The starting design was a 77-residue minibinder with three helices, set against a KaiC-like domain-containing protein from Haloplanus.

Target sequence: MVAGGGMGPDGDGASFAHALATLKEQGSALLVVGSVPEGMFADASATMLGDPSADPPRRRLVVTPGPNRSSAVRRLRETGPLSSEYARLITRGEKARSAAPARQSLDQARPRTHAIDGSIYDLGTTLGEVIEEFELFAGGLDAAEFRMAFDCLPTLLSAYGRETAFRFLHVVVAQARAVSGLVHFRLPRELDSELVRLFRPLFDATVELRIDDDGLGQRWHFRDRDLTSDWLPLERPSDDV

Starting binder sequence: MSDDSEFDKLDFQIVKALVREALRRVKKGDISKEELKEALLDIILDRAWPYLDEFEDYFKRIFKAAKDVVKELVEED

Computed backbone of the complex, before any changes:
């Protein structure tokens, strides 16, 4: 048995599997980093929103900049039911919706959407209300039953700076932890950047994304164990079509 | 930092969220206020340690606000 940094064969593999299982059993906040195209980030994000065949279905929230609405809707459609008790979308940075509700096609299902054009406080309040509604619908949320993708961190950093963004993240992480949610936050920077180093301690793990010749890969860094996985392939569930 | 009105609103939101997190940790029949206080302070301190240099004033403010909330609950009894 060789003691060393990084993933070893048998021992570290078992330790990674245990650490991952623990995060899912308790609910956790994850920081997802790396400089990959948004579409590939969305693929990774969909795997974290959960298995669409889960029973009971996961209660899923995506919080995204307004221009990214299509990607968010696709992730919600791919990961479970779209009815308002199982799926919600919050968009930020668009004017209040003036378009008529989506009624062009009866066979198109769309998630209930909350468009936020107000302050960071309004965003936090709306996010908290969605979680409370999910809690009501479920009669209490089990560990990792609530899933959230939070895409808006780059826009909050740009608008408010790192201290206000940190304070807001602290709110949202606490709200998610209060229901043992499994939630992830997009920060498209390299792992060794100053900004990632600043935010990592707030999260239970950091998921590092990379594109190489074999496709999209992920590497997990667990805060409490100082454990780092091997690079693992990130394969989307096949749709075979 | 200290004069930002959005800062004050976020502080209220965080304290509310932290109390809810603490209540989940101590989900028992007759929850003592001392158990709630301990859970709340543990949650705050766990996140504060890495940030003693960067956000010390923020965490001191949150810690004080959390203690005030617990004190208020005791006095209502």
């Amino acid at each position: 048995m060789v003691a060393g940094g990084g993933m070893g064969p048998d021992g570290d593999g078992a330790s990674f599997a245990h650490a991952l299982a623990t995060l899912k059993e308790q609910g956790s906040a994850l920081l997802v980093v790396g400089s990959v195209p948004e579409g590939m980030f969305a693929d990774a994000s969909a795997t974290m929103l959960g298995d669409p065949s889960a029973d009971p279905p996961r209660r899923r929230l995506v919080v995204t900049p307004g221009p990214n609405r299509s990607s968010a809707v696709r992730r919600l459609r791919e990961t479970g039911p779209l009815s308002s008790e199982y799926a919600r979308l919050i968009t930020r940075g668009e004017k209040a919706r003036s378009a008529a509700p989506a009624r062009q096609s009866l066979d198109q299902a769309r998630p209930r959407t909350h468009a936020i054009d107000g302050s960071i406080y309004d965003l936090g309040t709306t996010l908290g209300e969605v979680i409370e509604e999910f809690e009501l619908f479920a009669g209490g949320l089990d560990a990792a039953e609530f899933r959230m993708a939070f895409d808006c961190l780059p826009t909050l950093l740009s608008a408010y700076g790192r201290e206000t963004a940190f304070r807001f993240l602290h709110v949202v992480v606490a709200q998610a932890r209060a229901v043992s949610g499994l939630v992830h936050f997009r920060l498209p920077r390299e792992l060794d950047s100053e900004l990632v180093r600043l935010f990592r301690p707030l999260f239970d793990a950091t998921v590092e994304l990379r594109i190489d010749d074999d496709g999209l890969g992920q590497r997990w860094h667990f805060r409490d164990r100082d454990l780092t996985s091997d690079w693992l392939p990130l394969e989307r569930p096949s749709d075979d079509v | 930092m200290s004069d930002d009105s959005e800062f004050d609103k976020l502080d209220f939101q965080i304290v509310k969220a932290l109390v809810r997190e603490a209540l989940r940790r101590v989900k028992k029949g007759d929850i003592s206020k001392e158990e709630l206080k301990e859970a709340l302070l543990d949650i705050i301190l766990d996140r504060a340690w890495p940030y003693l240099d960067e956000f010390e004033d923020y965490f001191k403010r949150i810690f004080k606000a959390a203690k005030d909330v617990v004190k208020e609950l005791v006095e209502e009894d």

The binder's first helix lay along the target's Y121, R167, V171 and A174, with binder D11 forming a salt bridge to R167. From the second helix, binder D46 and R47 reached a charged patch around target D204 and R223. Binder P50 and Y51 in the following loop, with F55, Y58 and F59 in the third helix, covered a largely nonpolar surface formed by target F166, H170, L198 and P201. All structures and outcomes described here came from computation, and none was measured in an experiment.

## Candidate 1: P50L

With P50L, the modelled interface deteriorated sharply. The binder's loop proline had rested against target P201, and leucine touched the same residue, so the contacts did not explain the loss. Proline restricts the backbone and may have held the loop in a shape that positioned neighbouring Y51.

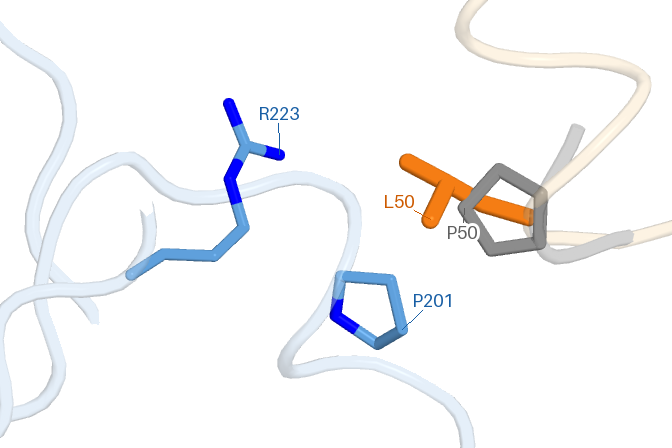
P50L is shown near target P201 and R223, with the old side chain in gray, the new one in orange and target residues in blue. Only one of the repeated predictions is pictured each time, with dashes for its possible hydrogen bonds; a bond that most other predictions lack is treated as absent in the text.

## Candidate 2: Y58V

Y58V caused a large deterioration of the modelled interface. In the binder's third helix, tyrosine had packed against target F166, R167 and H170 and hydrogen-bonded to H170. The valine variant could not be placed reliably on the target, plausibly because valine offers neither the broad ring nor the hydroxyl.

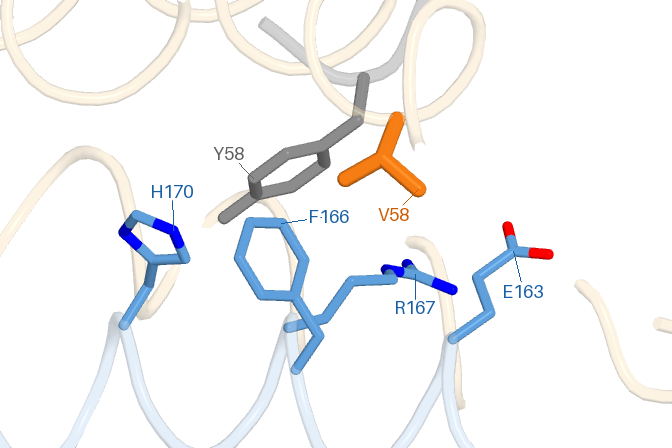
Y58V is shown with target E163, F166, R167 and H170.

## Candidate 3: R24Q

After R24Q, the modelled interface was essentially unchanged. The first-helix arginine had lain against target A178 and hydrogen-bonded to S180, whereas glutamine only grazed A178. Those contacts apparently contributed little, and the starting design was retained.

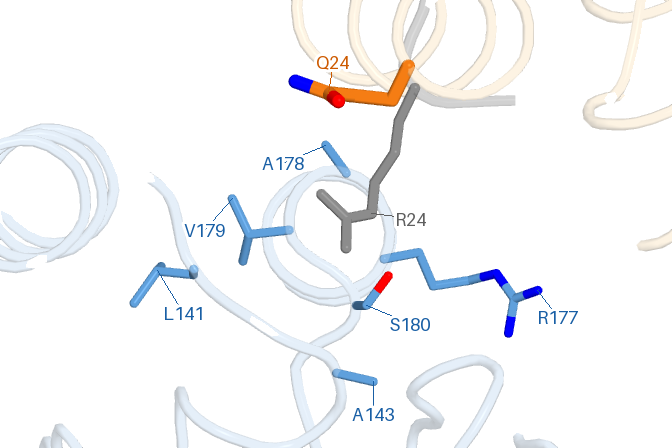
R24Q is shown near target R177, A178, V179 and S180.

## Candidate 4: Q13L+E21R

The modelled interface improved with Q13L+E21R, both in the first helix. Binder Q13 had packed against target Y121 and V171 and hydrogen-bonded to T125. Leucine gave up that bond and settled against Y121 and G124, a surface likely to suit a nonpolar side chain. Binder E21 had touched target R177 and A178, and arginine stayed against R177 despite their like charges.

Elsewhere, binder D46 switched its salt bridge from target R223 to R177, binder I14 gained contact with R167, and binder I44 formed a backbone hydrogen bond with H170. Neither swap could be credited alone, and the pair was carried forward as the working design.

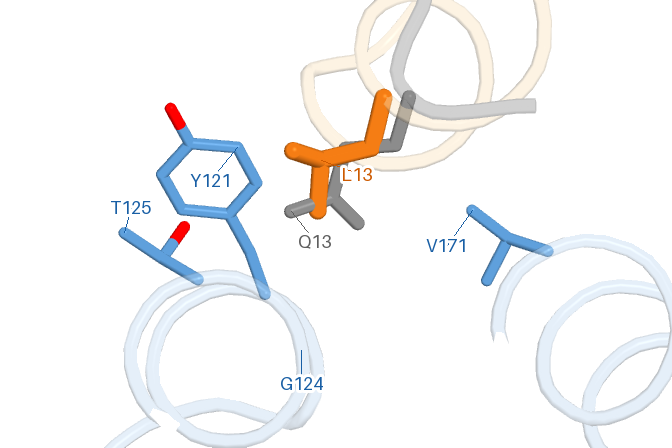
Q13L is shown with target Y121, G124, T125 and V171.

## Candidate 5: I14K+F59M

I14K+F59M made the modelled interface deteriorate severely. Binder I14 had packed against target R167 and V171, and binder F59 against F166, but no dependable placement emerged after the swaps. Lysine would bring a positive charge into a greasy contact beside R167, while methionine would replace a rigid ring with a flexible chain. Either or both could have been responsible.

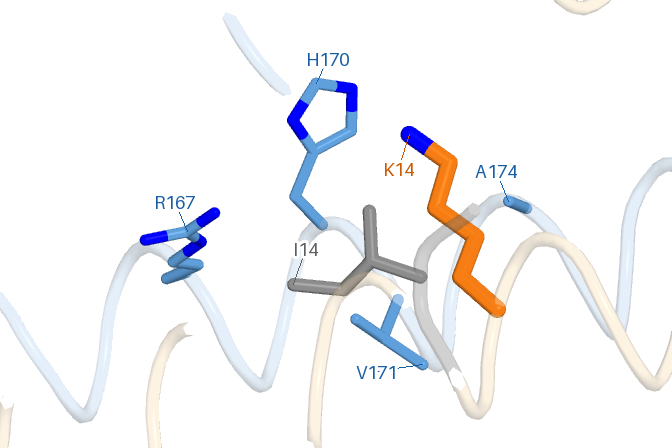
I14K is shown with target R167, H170, V171 and A174.

## Candidate 6: R47Q

R47Q improved the modelled interface. In the binder's second helix, arginine had touched target L202 and formed salt bridges with D204 and D224, but it also sat close to the positive R177 and R223. Glutamine instead packed against target H170 and hydrogen-bonded to it. Relief of repulsion and a new polar partner probably outweighed the lost salt bridges.

Binder E54 also gained contact with target L198, while the I14, I44 and D46 contacts acquired in candidate 4 disappeared. The working design now carried Q13L+E21R+R47Q.

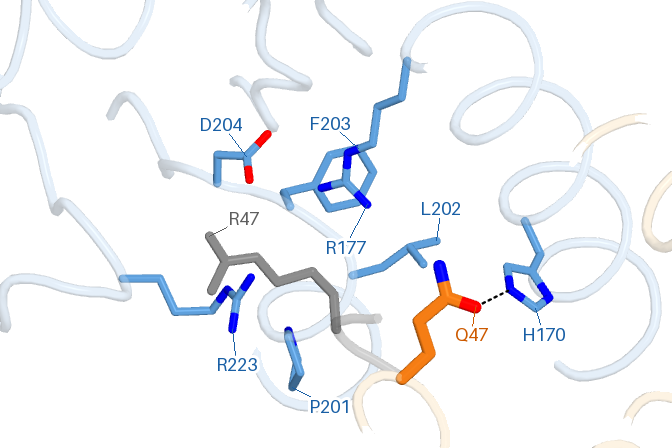
R47Q is shown with target H170, R177, L202, D204 and R223.

## Candidate 7: F7Y+R20K

F7Y+R20K left the modelled interface about where it was. Tyrosine preserved binder F7's packing against target T164 and R167 and its backbone hydrogen bond to R167, and added a hydrogen bond to T164. At binder position 20, lysine traded arginine's salt bridge with target E132 for one with E135 and touched A178. The extra hydrogen bond brought no evident benefit, and neither swap was kept.

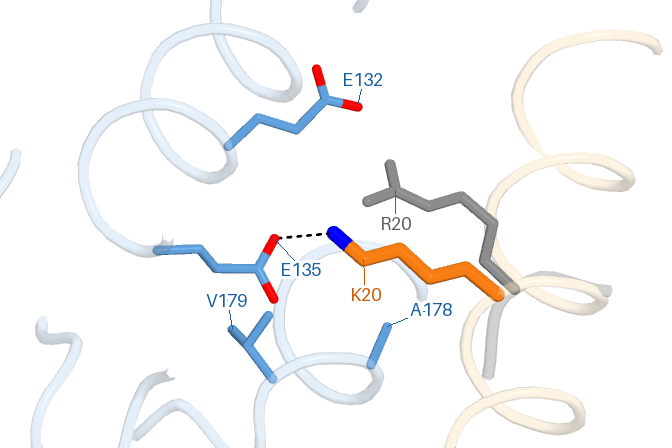
R20K, paired here with F7Y, is shown with target E132, E135, A178 and V179.

## Candidate 8: Y58V

When Y58V was applied to the updated working design, the modelled interface again deteriorated greatly. This time valine could be placed, touching target E163, F166 and R167, but both the packing and the hydrogen bond with H170 were gone. The first helix shifted its contacts too: binder L10 moved from target R167 to V171, and binder R24 lost a salt bridge it had been making with E135. The two results together suggested that tyrosine's reach to H170 mattered.

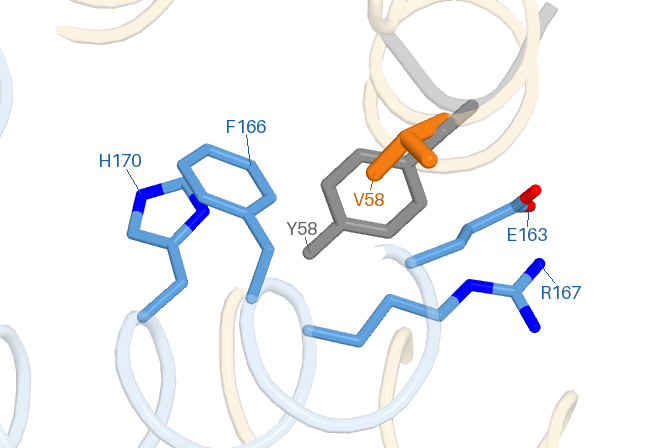
Y58V is shown among target E163, F166, R167 and H170.

## Candidate 9: A17G

The modelled interface deteriorated with A17G. The binder's alanine had fitted against target A174 and Q175, while glycine scarcely reached A174. Contacts between binder F7 and target R167, and between binder R21 and target A178, were also lost. The methyl group probably filled a small space, and glycine's flexibility may also have loosened the first helix.

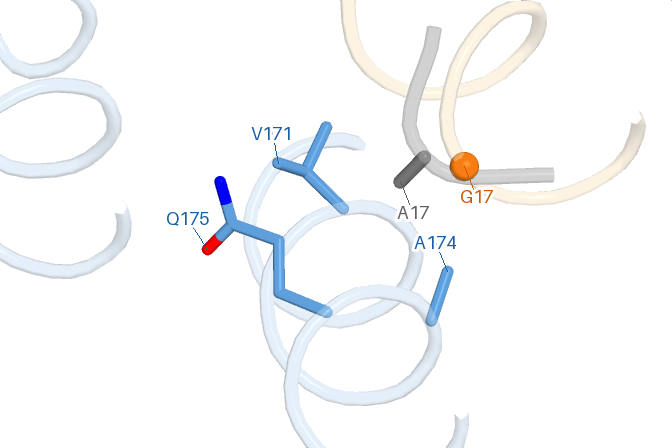
A17G is shown with target V171, A174 and Q175.

## Candidate 10: A17I+F59L

A steep deterioration of the modelled interface followed A17I+F59L. Isoleucine kept alanine's contacts with target A174 and Q175, but leucine hardly touched H170, whereas binder F59 had packed against both F166 and H170. Binder Q47 lost its hold on H170 and binder R21 left A178, although binder E54 gained a salt bridge with target R162. Crowding at position 17, loss of the ring at position 59, or both might explain the result.

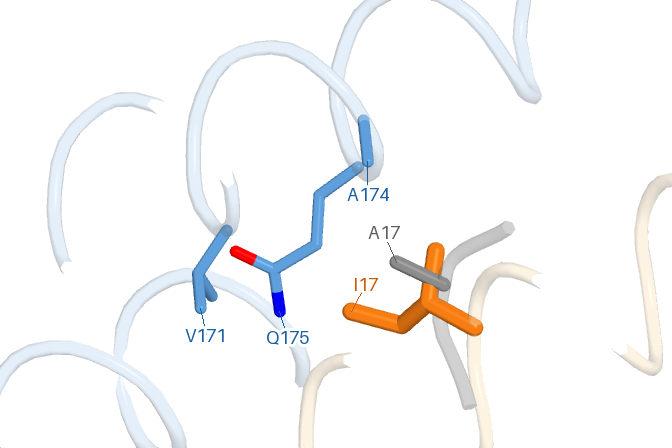
A17I, paired here with F59L, is shown with target V171, A174 and Q175.

## Candidate 11: E6F+R20K

E6F+R20K made no appreciable difference to the modelled interface. Binder E6 had touched target S119, but phenylalanine found no lasting partner, and binder K20 again paired with target E135 in place of E132. Binder F7 lost its contacts with target T164 and R167, while binder D8 gained a salt bridge to R167. This end of the first helix seemed able to rearrange at little cost. The working design stayed the same.

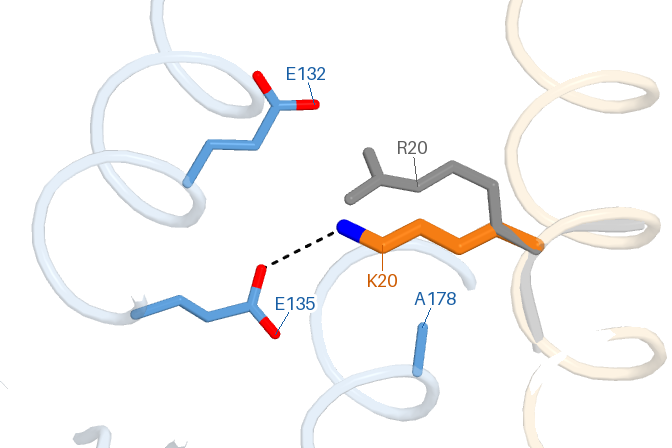
R20K, paired here with E6F, is shown with target E132, E135 and A178.

## Candidate 12: R20K

With R20K alone, the modelled interface held level. The binder's salt bridge once more moved from target E132 to E135, and lysine lay against A178. Either positive side chain could apparently find an acidic partner here, which also implied that F7Y and E6F had been roughly neutral. Arginine was retained.

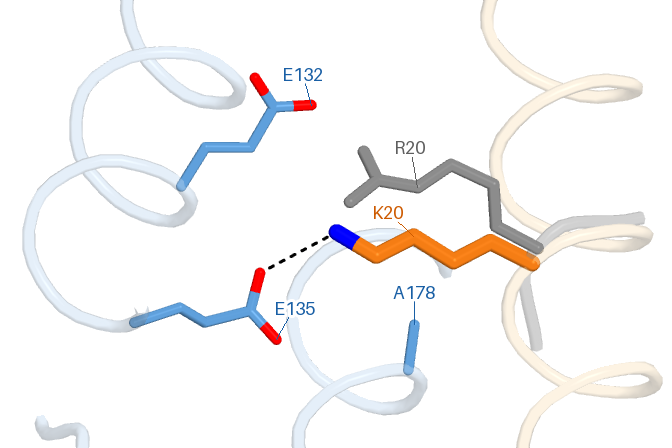
The single swap R20K is shown with target E132, E135 and A178.

## Candidate 13: L13I

Under L13I, the modelled interface deteriorated substantially. In the working design, binder L13 had packed against target Y121, G124 and V171, and isoleucine exchanged G124 for Q175. Binder E6 and L10 picked up contacts with Y121, but L10 left target R167, R21 left A178 and R24 lost its salt bridge with E135. Unlike leucine and the original glutamine, isoleucine branches next to the backbone, which may have displaced the helix.

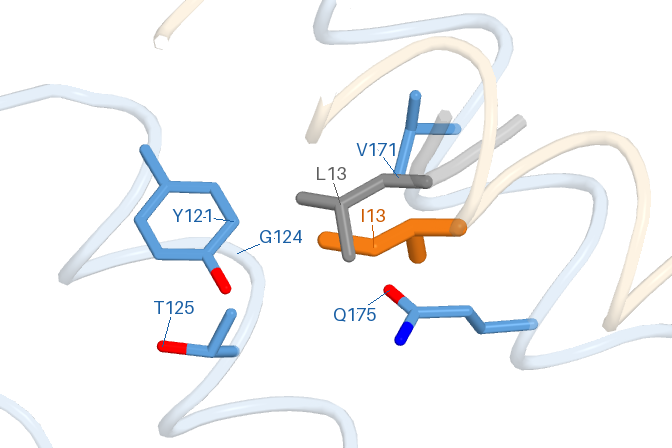
L13I is shown with target Y121, G124, T125, V171 and Q175.

## Candidate 14: D11E

D11E led the modelled interface to deteriorate. The binder's aspartate had formed a salt bridge with target R167, whereas glutamate made no persistent contact. R167 also lost its packing with binder L10 and its hydrogen bond to the backbone of binder F7. Since the charge was the same, the shorter side chain probably held R167 where these neighbours could meet it.

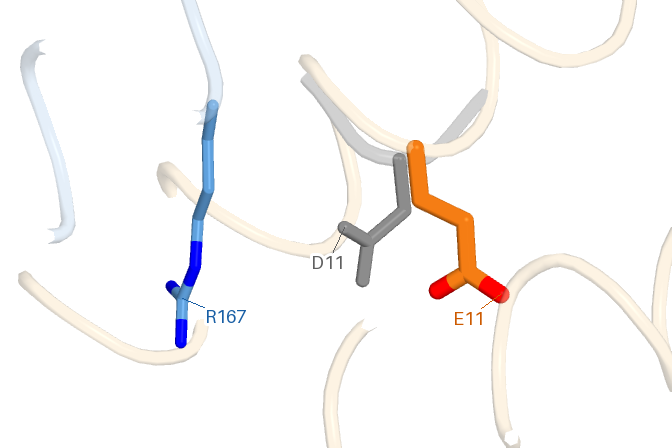
D11E is shown with target R167.

## Candidate 15: F55A

The modelled interface deteriorated heavily with F55A. The third-helix phenylalanine had spanned target E163, F166 and L198, and the alanine variant gave no trustworthy arrangement of the complex. Removing the ring probably left a gap that a methyl group could not fill.

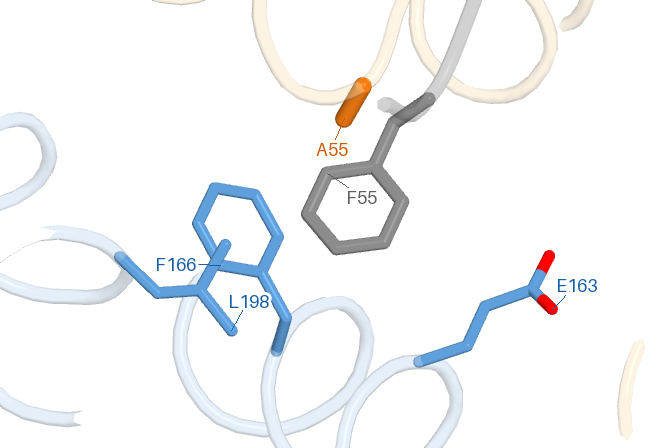
F55A is shown with target E163, F166 and L198.

## Candidate 16: A17G+P50L

Combining the swaps A17G+P50L produced a major deterioration of the modelled interface. Binder A17 had rested on target A174 and Q175, and binder P50 on P201, but the double variant could not be positioned with confidence. Each swap had already been unfavourable alone, so both may have contributed.

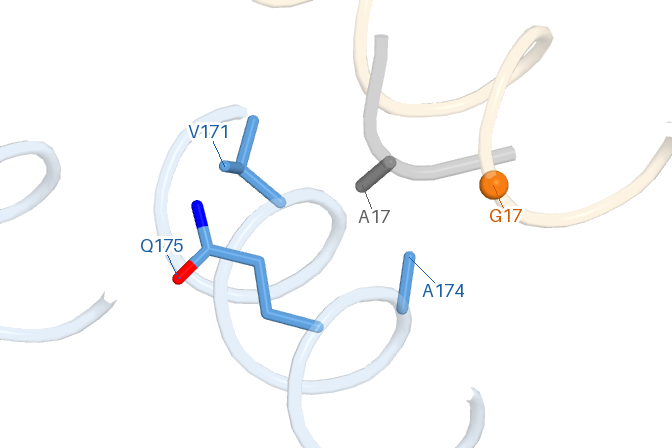
A17G, paired here with P50L, is shown with target V171, A174 and Q175.

## Final design and target preferences

The best design overall was candidate 6, carrying Q13L+E21R+R47Q. Its modelled interface improved on that of the starting design and was predicted with confidence.

Final binder sequence: MSDDSEFDKLDFLIVKALVRRALRRVKKGDISKEELKEALLDIILDQAWPYLDEFEDYFKRIFKAAKDVVKELVEED

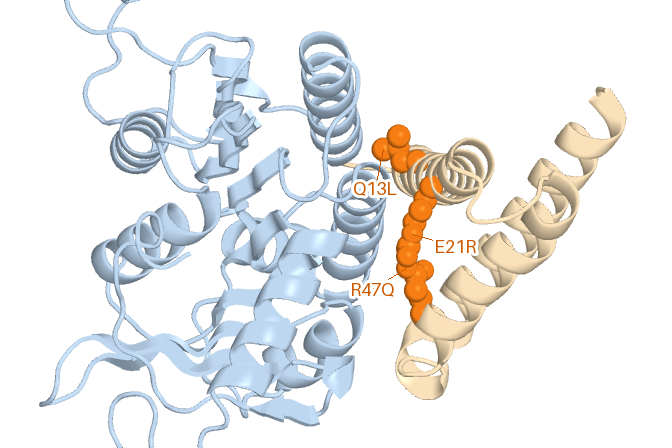
The final complex is shown with the target in pale blue, the binder in pale orange and the side chains that differ from the start as orange spheres.

The predictions favoured large aromatic side chains over target F166, H170 and L198: phenylalanine at binder position 55 and tyrosine at 58, with proline at 50 in the adjoining loop. Binder Y51, F59 and I14 also packed against the target, although Y51 was never varied and the other two changed only in pairs. At binder position 47, neutral glutamine reaching target H170 was preferred to arginine near R177 and R223.

Along the binder's first helix, the predictions favoured a precise fit: aspartate at 11 for target R167, alanine at 17 against A174 and Q175, and leucine at 13 against Y121 and G124, whose gain came together with arginine at 21. Binder positions 6, 7, 20 and 24 tolerated the swaps tried. The changes to avoid, on these predictions, were shrinking the aromatic residues at 55 and 58, replacing the loop proline with leucine, putting glycine at 17, and making even the conservative swaps D11E and L13I.